A tryptophan stands out from a helix of ribosomal protein S8, with an isoleucine and then two basic residues following it along the helical surface. This patch, together with nearby strands and loops, is the target site for a nanobody of 119 residues.

Target sequence: MNTFSNFYSRVQNAQRLGDPLVSMPWTHKTWRLAIALKRLKYIEDFEISSKSEKSKGNFKKDFPKILLHLIPGGFSYLKQVSKPSRRVYRKAKDIKIHERPYGSFIVSTNLGLLSCQEAKTMNLGGEVLCEVY

Starting nanobody: QLQLQESGPGLVKPSETLSLTCTVSGGFSFSSTISYGWIRQPPGKGLEWIGHIYSIGLTEYEPSLENRVTISVDTSKNQFSLKLSSVTAADTAVYYCARQDYMKLELHRGQGTLVTVSS

Co-folded model of the target and the binder:
């Protein structure tokens, strides 16, 4: 399952429809993206739920979920940039400031997921995961 | 001030279990935006990631080590630990514990402790 593809589509669809909440499986990548979106104030918050019932015998019920709390108007666009079929990497010097004042490209660096402005300021390059504005 | 300190035996015999503890002082926290983990540096080589543990109890390990490694947290003692079973000379390294705060973009690492695997 392409977790990144599902993340961007599900979040964008929920925001476009005005849904205040969107749920998806917790993975290392969905978790880090949720943190970045909250830190950059594109979403209000997120919650992690591990509604596992002990001694169930079915490992699927033990997988945690992540629930995003969306901000009305917090962003209007969220789209994947780097895809498994074609990864997109940028050196710090090649990172461009987003044309919109509150827009960004989210870059995966050794310090975590940063906005393009943060990555450029910190002189860090990495994989350009998505665009949000 | 947040500080991490590794402790454990510096010498481990082949085939035995390497066991290390990291004590966190200066404000232990384990929220949903924090991970604790272990990295190592074998002699003459770069840093190698071993694994992390997240507040929800999930662990993520380096695939080549997954069958031999366990990371756990004891929040009552402000400690987390590494157990690496069936060690060989290839596991000789300086071992570091680490705490990453993904919200504040902060990484704290201990001073490191040398563990030698030798008969």
């Amino acid at each position: 399952m392409n977790t990144f593809s599902n993340f961007y589509s599900r979040v964008q669809n929920a925001q476009r429809l005005g849904d205040p909440l969107v749920s998806m499986p917790w993975t290392h990548k969905t978790w880090r993206l949720a943190i970045a979106l909250k830190r950059l104030k594109y979403i209000e918050d997120f919650e992690i739920s591990s509604k596992s019932e002990k001694s169930k015998g079915n490992f699927k019920k033990d997988f945690p979920k992540i629930l995003l709390h969306l901000i009305p108007g917090g962003f209007s666009y969220l789209k994947q940039v780097s895809k498994p079929s074609r990864r997109v990497y940028r050196k710090a010097k090649d990172i461009k400031i987003h044309e919109r004042p509150y827009g960004s490209f989210i870059v995966s660096t050794n310090l975590g997921l940063l906005s393009c402005q943060e990555a450029k300021t910190m002189n860090l390059g990495g994989e350009v995961l998505c665009e949000v504005y | 001030q947040l500080q991490l300190q590794e402790s454990g035996p510096g010498l481990v015999k082949p085939s035995e279990t390497l066991s290390l503890t990291c004590t966190v002082s200066g404000g232990f926290s384990f929220s949903s935006t924090i991970s604790y983990g272990w990295i190592r540096q074998p002699p003459g080589k770069g840093l190698e990631w071993i694994g992390h543990i997240y507040s929800i109890g999930l662990t993520e390990y380096e695939p080549s080590l997954e069958n031999r490694v366990t990371i756990s947290v004891d929040t009552s003692k402000n400690q987390f630990s590494l157990k690496l079973s069936s060690v060989t000379a290839a596991d000789t390294a300086v071992y570091y514990c680490a705490r990453q705060d993904y919200m504040k973009l902060e990484l704290h690492r201990g001073q490191g402790t040398l563990v030698t695997v030798s008969s």

Residues are numbered sequentially along each chain, not by an antibody scheme. Every structure and effect described here is a computed prediction, and none rests on a binding measurement.

In the starting model, all three binding loops reach the tryptophan, target W31. CDR1 offers it a backbone hydrogen bond from S32, while Y54 of CDR2 and Y102 of CDR3 lie against it. Each trial makes one substitution in the best design so far, called the template.

Trial 1 makes Y102W in CDR3, where the tyrosine rests against target W31 and I35. The variant is predicted to bind worse. It cannot be placed reliably on the target, perhaps because the larger indole does not fit beside the helix, and Y102 stays.

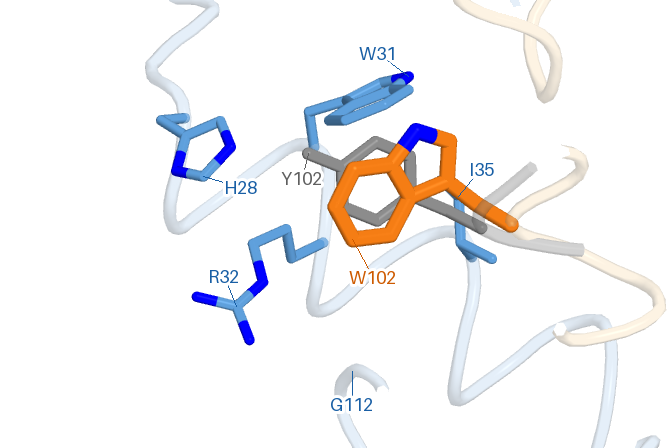
Y102W is shown with the old side chain in gray, the new one in orange, and target H28, W31, R32, I35 and G112 in blue. Dashes in these pictures mark polar contacts in a single prediction; the description keeps to bonds found in a majority of the models.

Trial 2 changes the next residue with M103W, replacing a methionine that touches target K38 and R39. The result is a predicted gain, and the variant becomes the template. Tryptophan meets the same pair, and binder Y102 acquires a hydrogen bond to target H28. A broad aromatic face probably suits these long basic side chains, since it can cover their aliphatic stems and attract their charged tips.

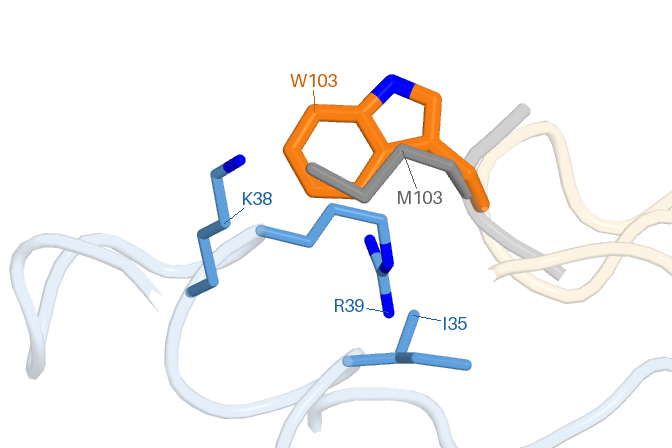
M103W is shown beside target I35, K38 and R39.

In trial 3, W103K replaces that ring against target K38 and R39 with lysine. A large predicted loss follows. No dependable complex emerges, plausibly because the substitution removes the aromatic surface and brings a positive charge up to two others.

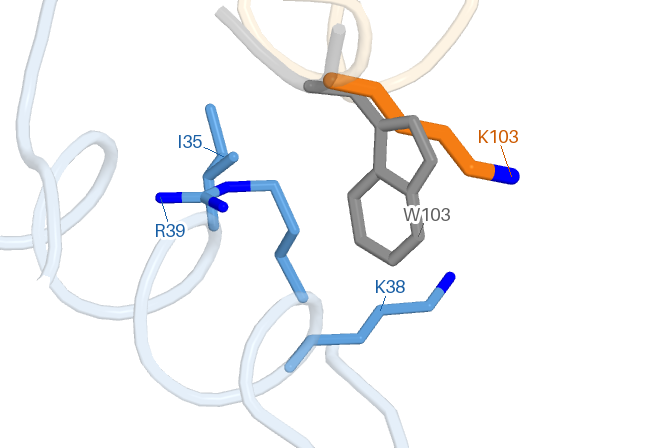
W103K appears with target I35, K38 and R39.

Trial 4 moves to CDR1 with T33Y, at a threonine that contacts target I35. Predicted binding is essentially unchanged, so the template keeps threonine. The tyrosine retains I35, reaches target F46 and hydrogen-bonds to target K38, but binder Q100 loses its hydrogen bond to the backbone of target N110. These changes may offset one another.

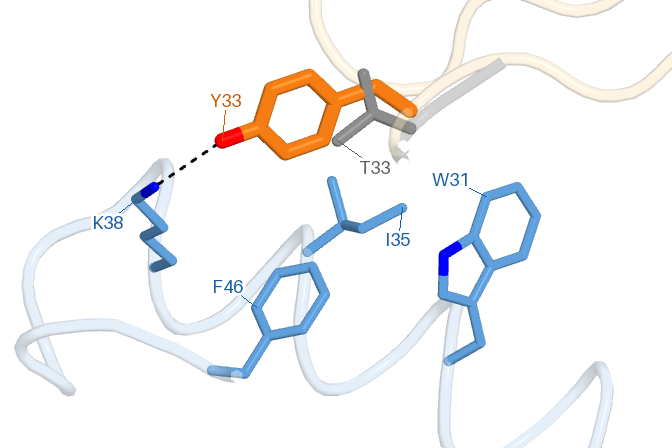
T33Y is drawn among target W31, I35, K38 and F46.

Trial 5, L105Y, alters a CDR3 leucine lying against target R39 and L114. This design is predicted to bind far worse. Its placement is uncertain, and a reasonable inference is that the space suits a compact aliphatic group better than a long ring with a polar tip.

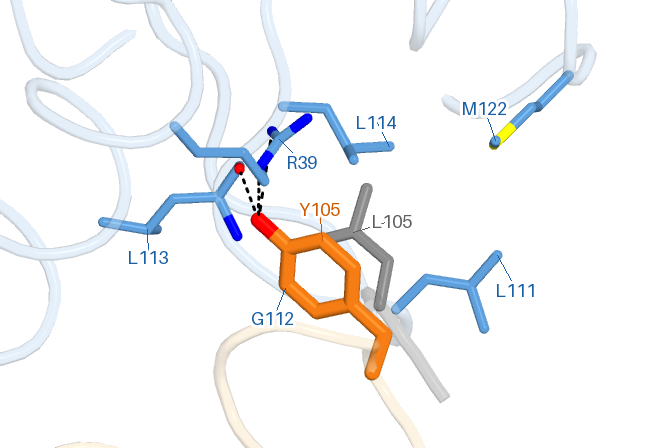
L105Y is shown near target R39, L111, L113 and L114.

In trial 6, Q100Y replaces the CDR3 glutamine that hydrogen-bonds to the backbone of target N110. The predicted loss is large. The model gives no trustworthy arrangement, possibly because a rigid ring cannot approach the target loop as the slender glutamine does.

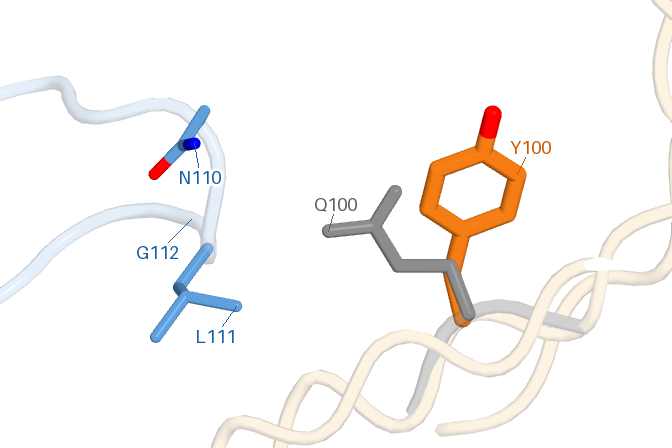
Q100Y appears beside target N110, L111 and G112.

Trial 7 makes Y36W at a CDR1 position without consistent target contact. The variant is predicted to bind worse. Tryptophan finds no lasting partner either, and although binder S32 now touches target F46, the bond from binder Q100 to target N110 disappears. The effect is probably indirect, passed on through the shape of the loops.

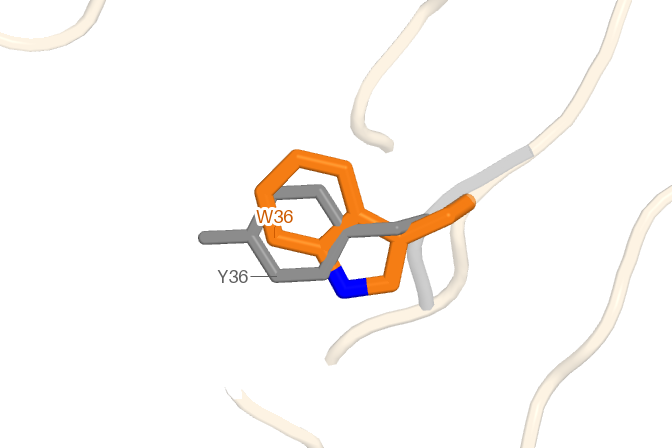
Y36W is shown with no target residue near enough to draw.

Trial 8, W103E, puts an acid in place of the tryptophan that covers target K38 and R39. It brings a large predicted loss. The complex is no longer well defined, which suggests that an opposite charge cannot stand in for the ring's packing.

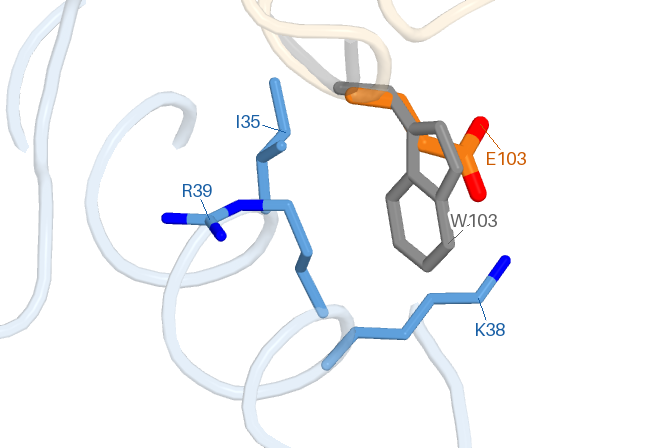
W103E is drawn with target I35, K38 and R39.

Trial 9 introduces Y54E in CDR2, where tyrosine sits against target W26, H28 and W31. The nanobody is predicted to bind far worse. It finds no convincing position, presumably because a small, charged side chain is a poor partner for a cluster of rings.

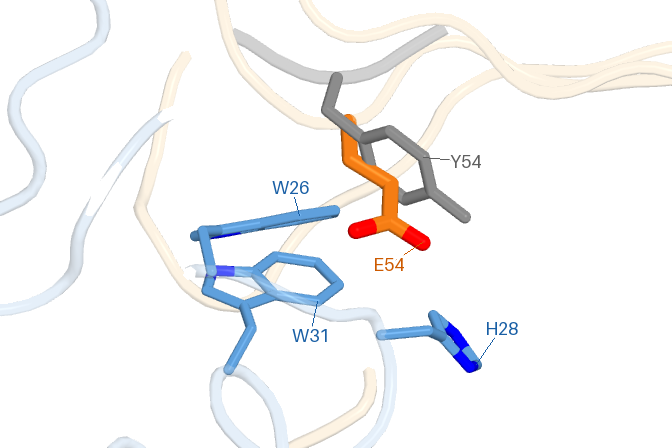
Y54E is laid onto the template's pose beside target W26, H28 and W31.

In trial 10, W103L exchanges the indole at target K38 and R39 for a branched aliphatic group. The outcome is a large predicted loss. With no reliable model of the contacts, the reason can only be inferred: hydrophobicity alone seems insufficient, and leucine may lack the reach of tryptophan or the original methionine.

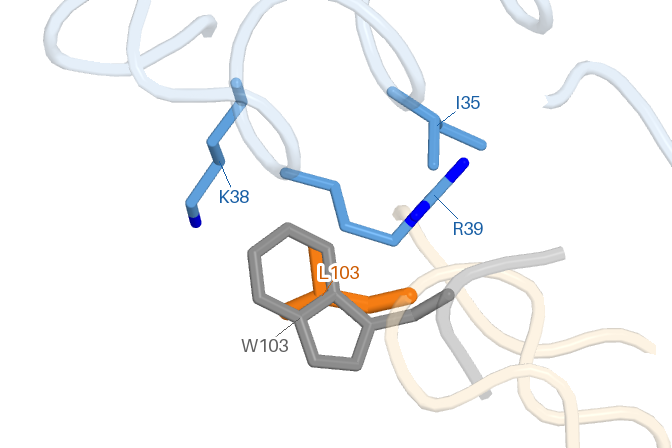
W103L appears next to target I35, K38 and R39.

Trial 11, D101K, reverses the charge of a CDR3 residue that makes no persistent contact with the target. The variant is predicted to bind far worse. Its orientation is unresolved, and direct contacts do not explain why. The aspartate may support the loop's shape, or lysine may be unwelcome near a basic surface.

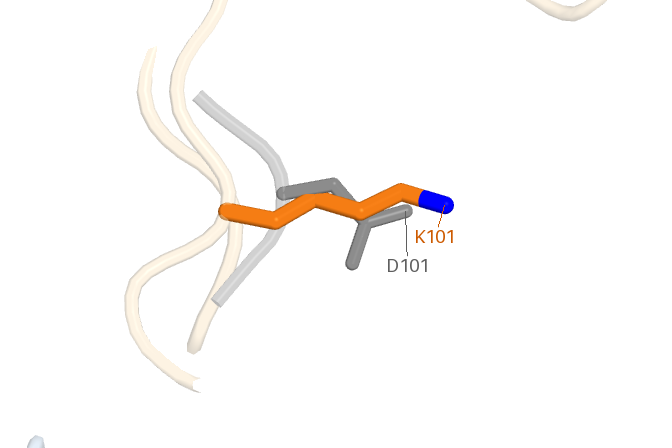
D101K is overlaid on the template's pose, with no target residue close enough to show.

Trial 12 makes T33S, removing a methyl group from the CDR1 threonine that touches target I35. A predicted loss results. Serine only grazes target W31 and I35, and the reduced packing apparently outweighs hydrogen bonds gained from binder Y54 to target H28 and from binder Q100 to the backbone of target L111.

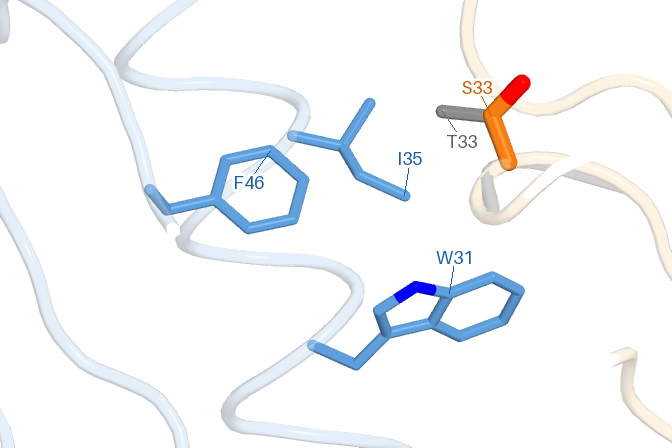
T33S is shown with target W31, I35 and F46.

Trial 13, S32K, lengthens the CDR1 residue whose backbone hydrogen-bonds to target W31. The variant is predicted to bind better, and K32 joins W103 in the template. The backbone bond survives, while the lysine forms a salt bridge with target D45, lies against target F46 and hydrogen-bonds to its backbone. This attachment to the strand seems to outweigh both the nearby positive charge of target K38 and the loss of packing between binder Y54 and target H28.

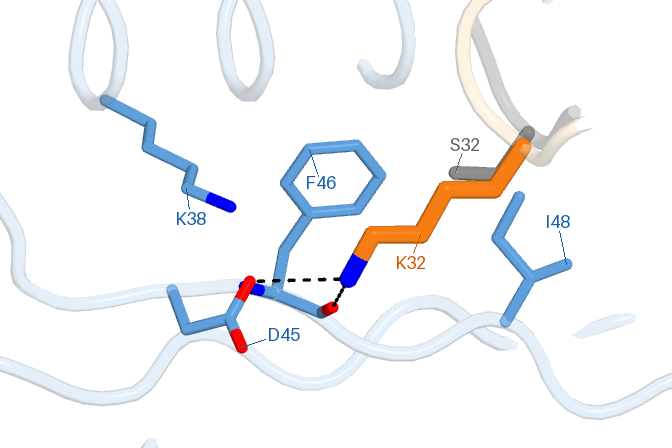
S32K is drawn among target K38, D45, F46 and I48.

In trial 14, Y54R replaces the CDR2 tyrosine, which now contacts target W26 and W31. There is a large predicted loss. No credible binding geometry remains. Arginine can stack on tryptophan, but the similar result with glutamate suggests that this position prefers a neutral ring to either charge.

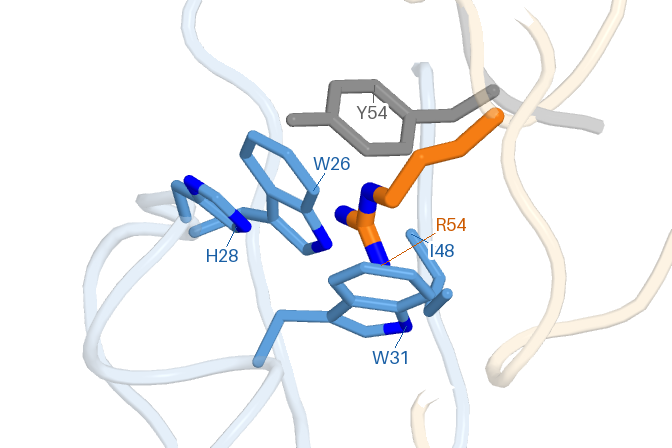
Y54R is laid onto the template's pose near target W26, H28, W31 and I48.

Trial 15 makes Y102H in CDR3, where the tyrosine now touches target W31, R32, I35 and G112. The design is predicted to bind far worse. Its contacts cannot be assigned with confidence, but histidine is probably too small and polar to fill the space. Since tryptophan also gives a predicted loss, the fit appears to demand more than aromaticity.

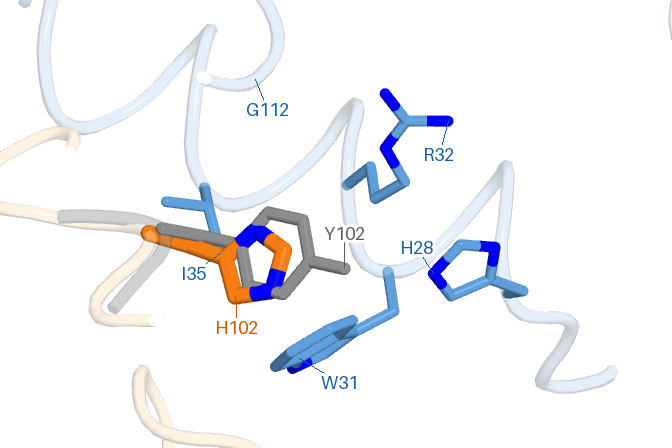
Y102H appears with target H28, W31, R32, I35 and G112.

Trial 16, I56L, swaps a CDR2 isoleucine against target I48 and S50 for its isomer. The predicted loss is large, and the nanobody has no settled placement. The old contacts hardly explain so strong an effect, although branching next to the backbone may matter for local fit or loop shape.

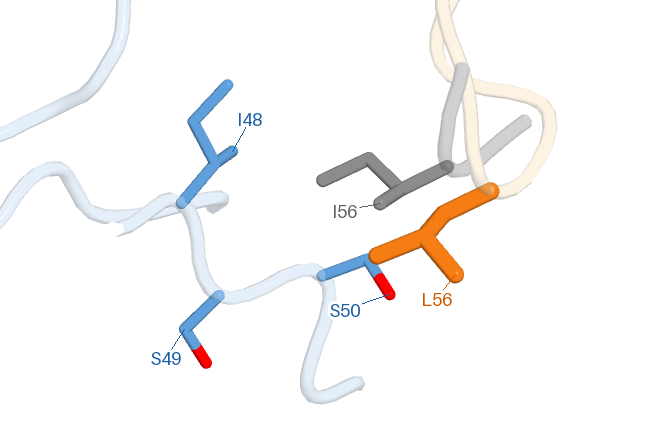
I56L is overlaid on the template's pose beside target I48, S49 and S50.

Trial 17 repeats T33Y on the current template, where the threonine still contacts target I35. This time there is a large predicted gain, and the substitution is kept. As in trial 4, tyrosine meets target I35 and F46 and hydrogen-bonds to target K38. Now, however, binder Q100 keeps its bond to the backbone of target N110 and adds one to that of L111. The two templates differ only by S32K, so the lysine may hold CDR1 in a way that admits the ring without disturbing CDR3.

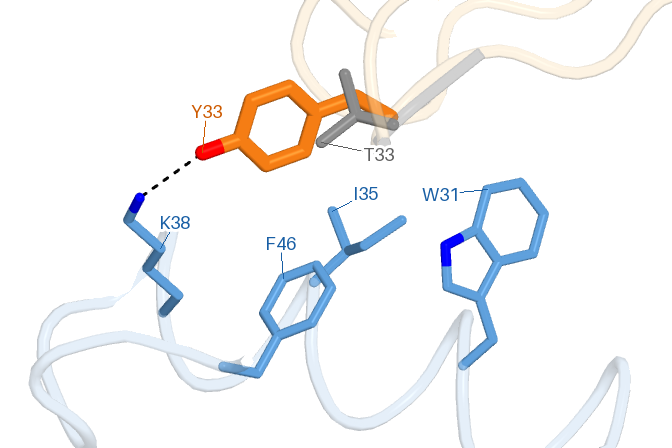
T33Y is shown beside target W31, I35, K38 and F46.

Trial 18, W103A, cuts the side chain covering target K38 and R39 down to a methyl group. The variant is predicted to bind worse, so tryptophan stays. Alanine merely brushes target I35 and R39, consistent with a need for broad packing here. The loss is milder than with lysine, glutamate or leucine, but those trials use an earlier template, and the altered CDR1 may cushion this one.

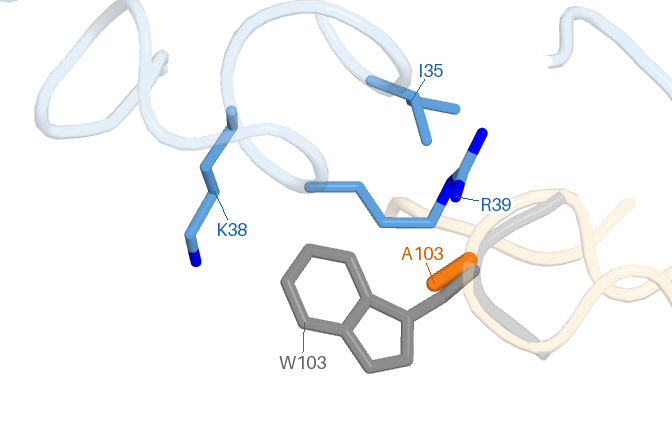
W103A is drawn with target I35, K38 and R39.

The best design is that of trial 17, which carries S32K, T33Y and M103W. It is predicted to bind far better than the starting nanobody, and its interface is modelled with confidence.

Final sequence: QLQLQESGPGLVKPSETLSLTCTVSGGFSFSKYISYGWIRQPPGKGLEWIGHIYSIGLTEYEPSLENRVTISVDTSKNQFSLKLSSVTAADTAVYYCARQDYWKLELHRGQGTLVTVSS

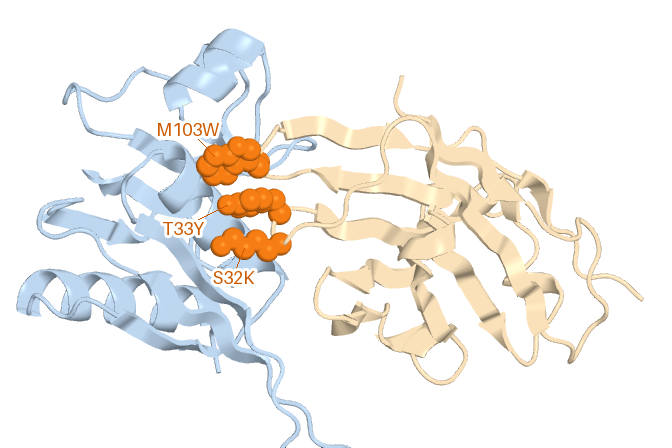
The whole final complex shows the target in pale blue and the binder in pale orange, with the side chains of S32K, T33Y and M103W as orange spheres.

The predictions favor a binder that surrounds the target helix with well-fitted aromatic rings. Tyrosines at binder positions 54 and 102 meet target W31, and tryptophan at 103 covers target K38 and R39. In CDR1, lysine at 32 reaches target D45 and F46, and tyrosine at 33 spans target I35, K38 and F46, with a benefit that appears only once that lysine is present. Around this core, the models prefer isoleucine at 56 against target I48, leucine at 105 against target R39, L111 and L114, and glutamine at 100 for hydrogen bonds to the target's loop backbone.

The predictions disfavor a charge at binder positions 54 or 103, even one that complements the target, as well as smaller side chains at 33 or 103, a resized ring at 102, and tyrosine at 100 or 105. They also favor retaining binder Y36 and D101, which seem to support the interface without steadily touching the target.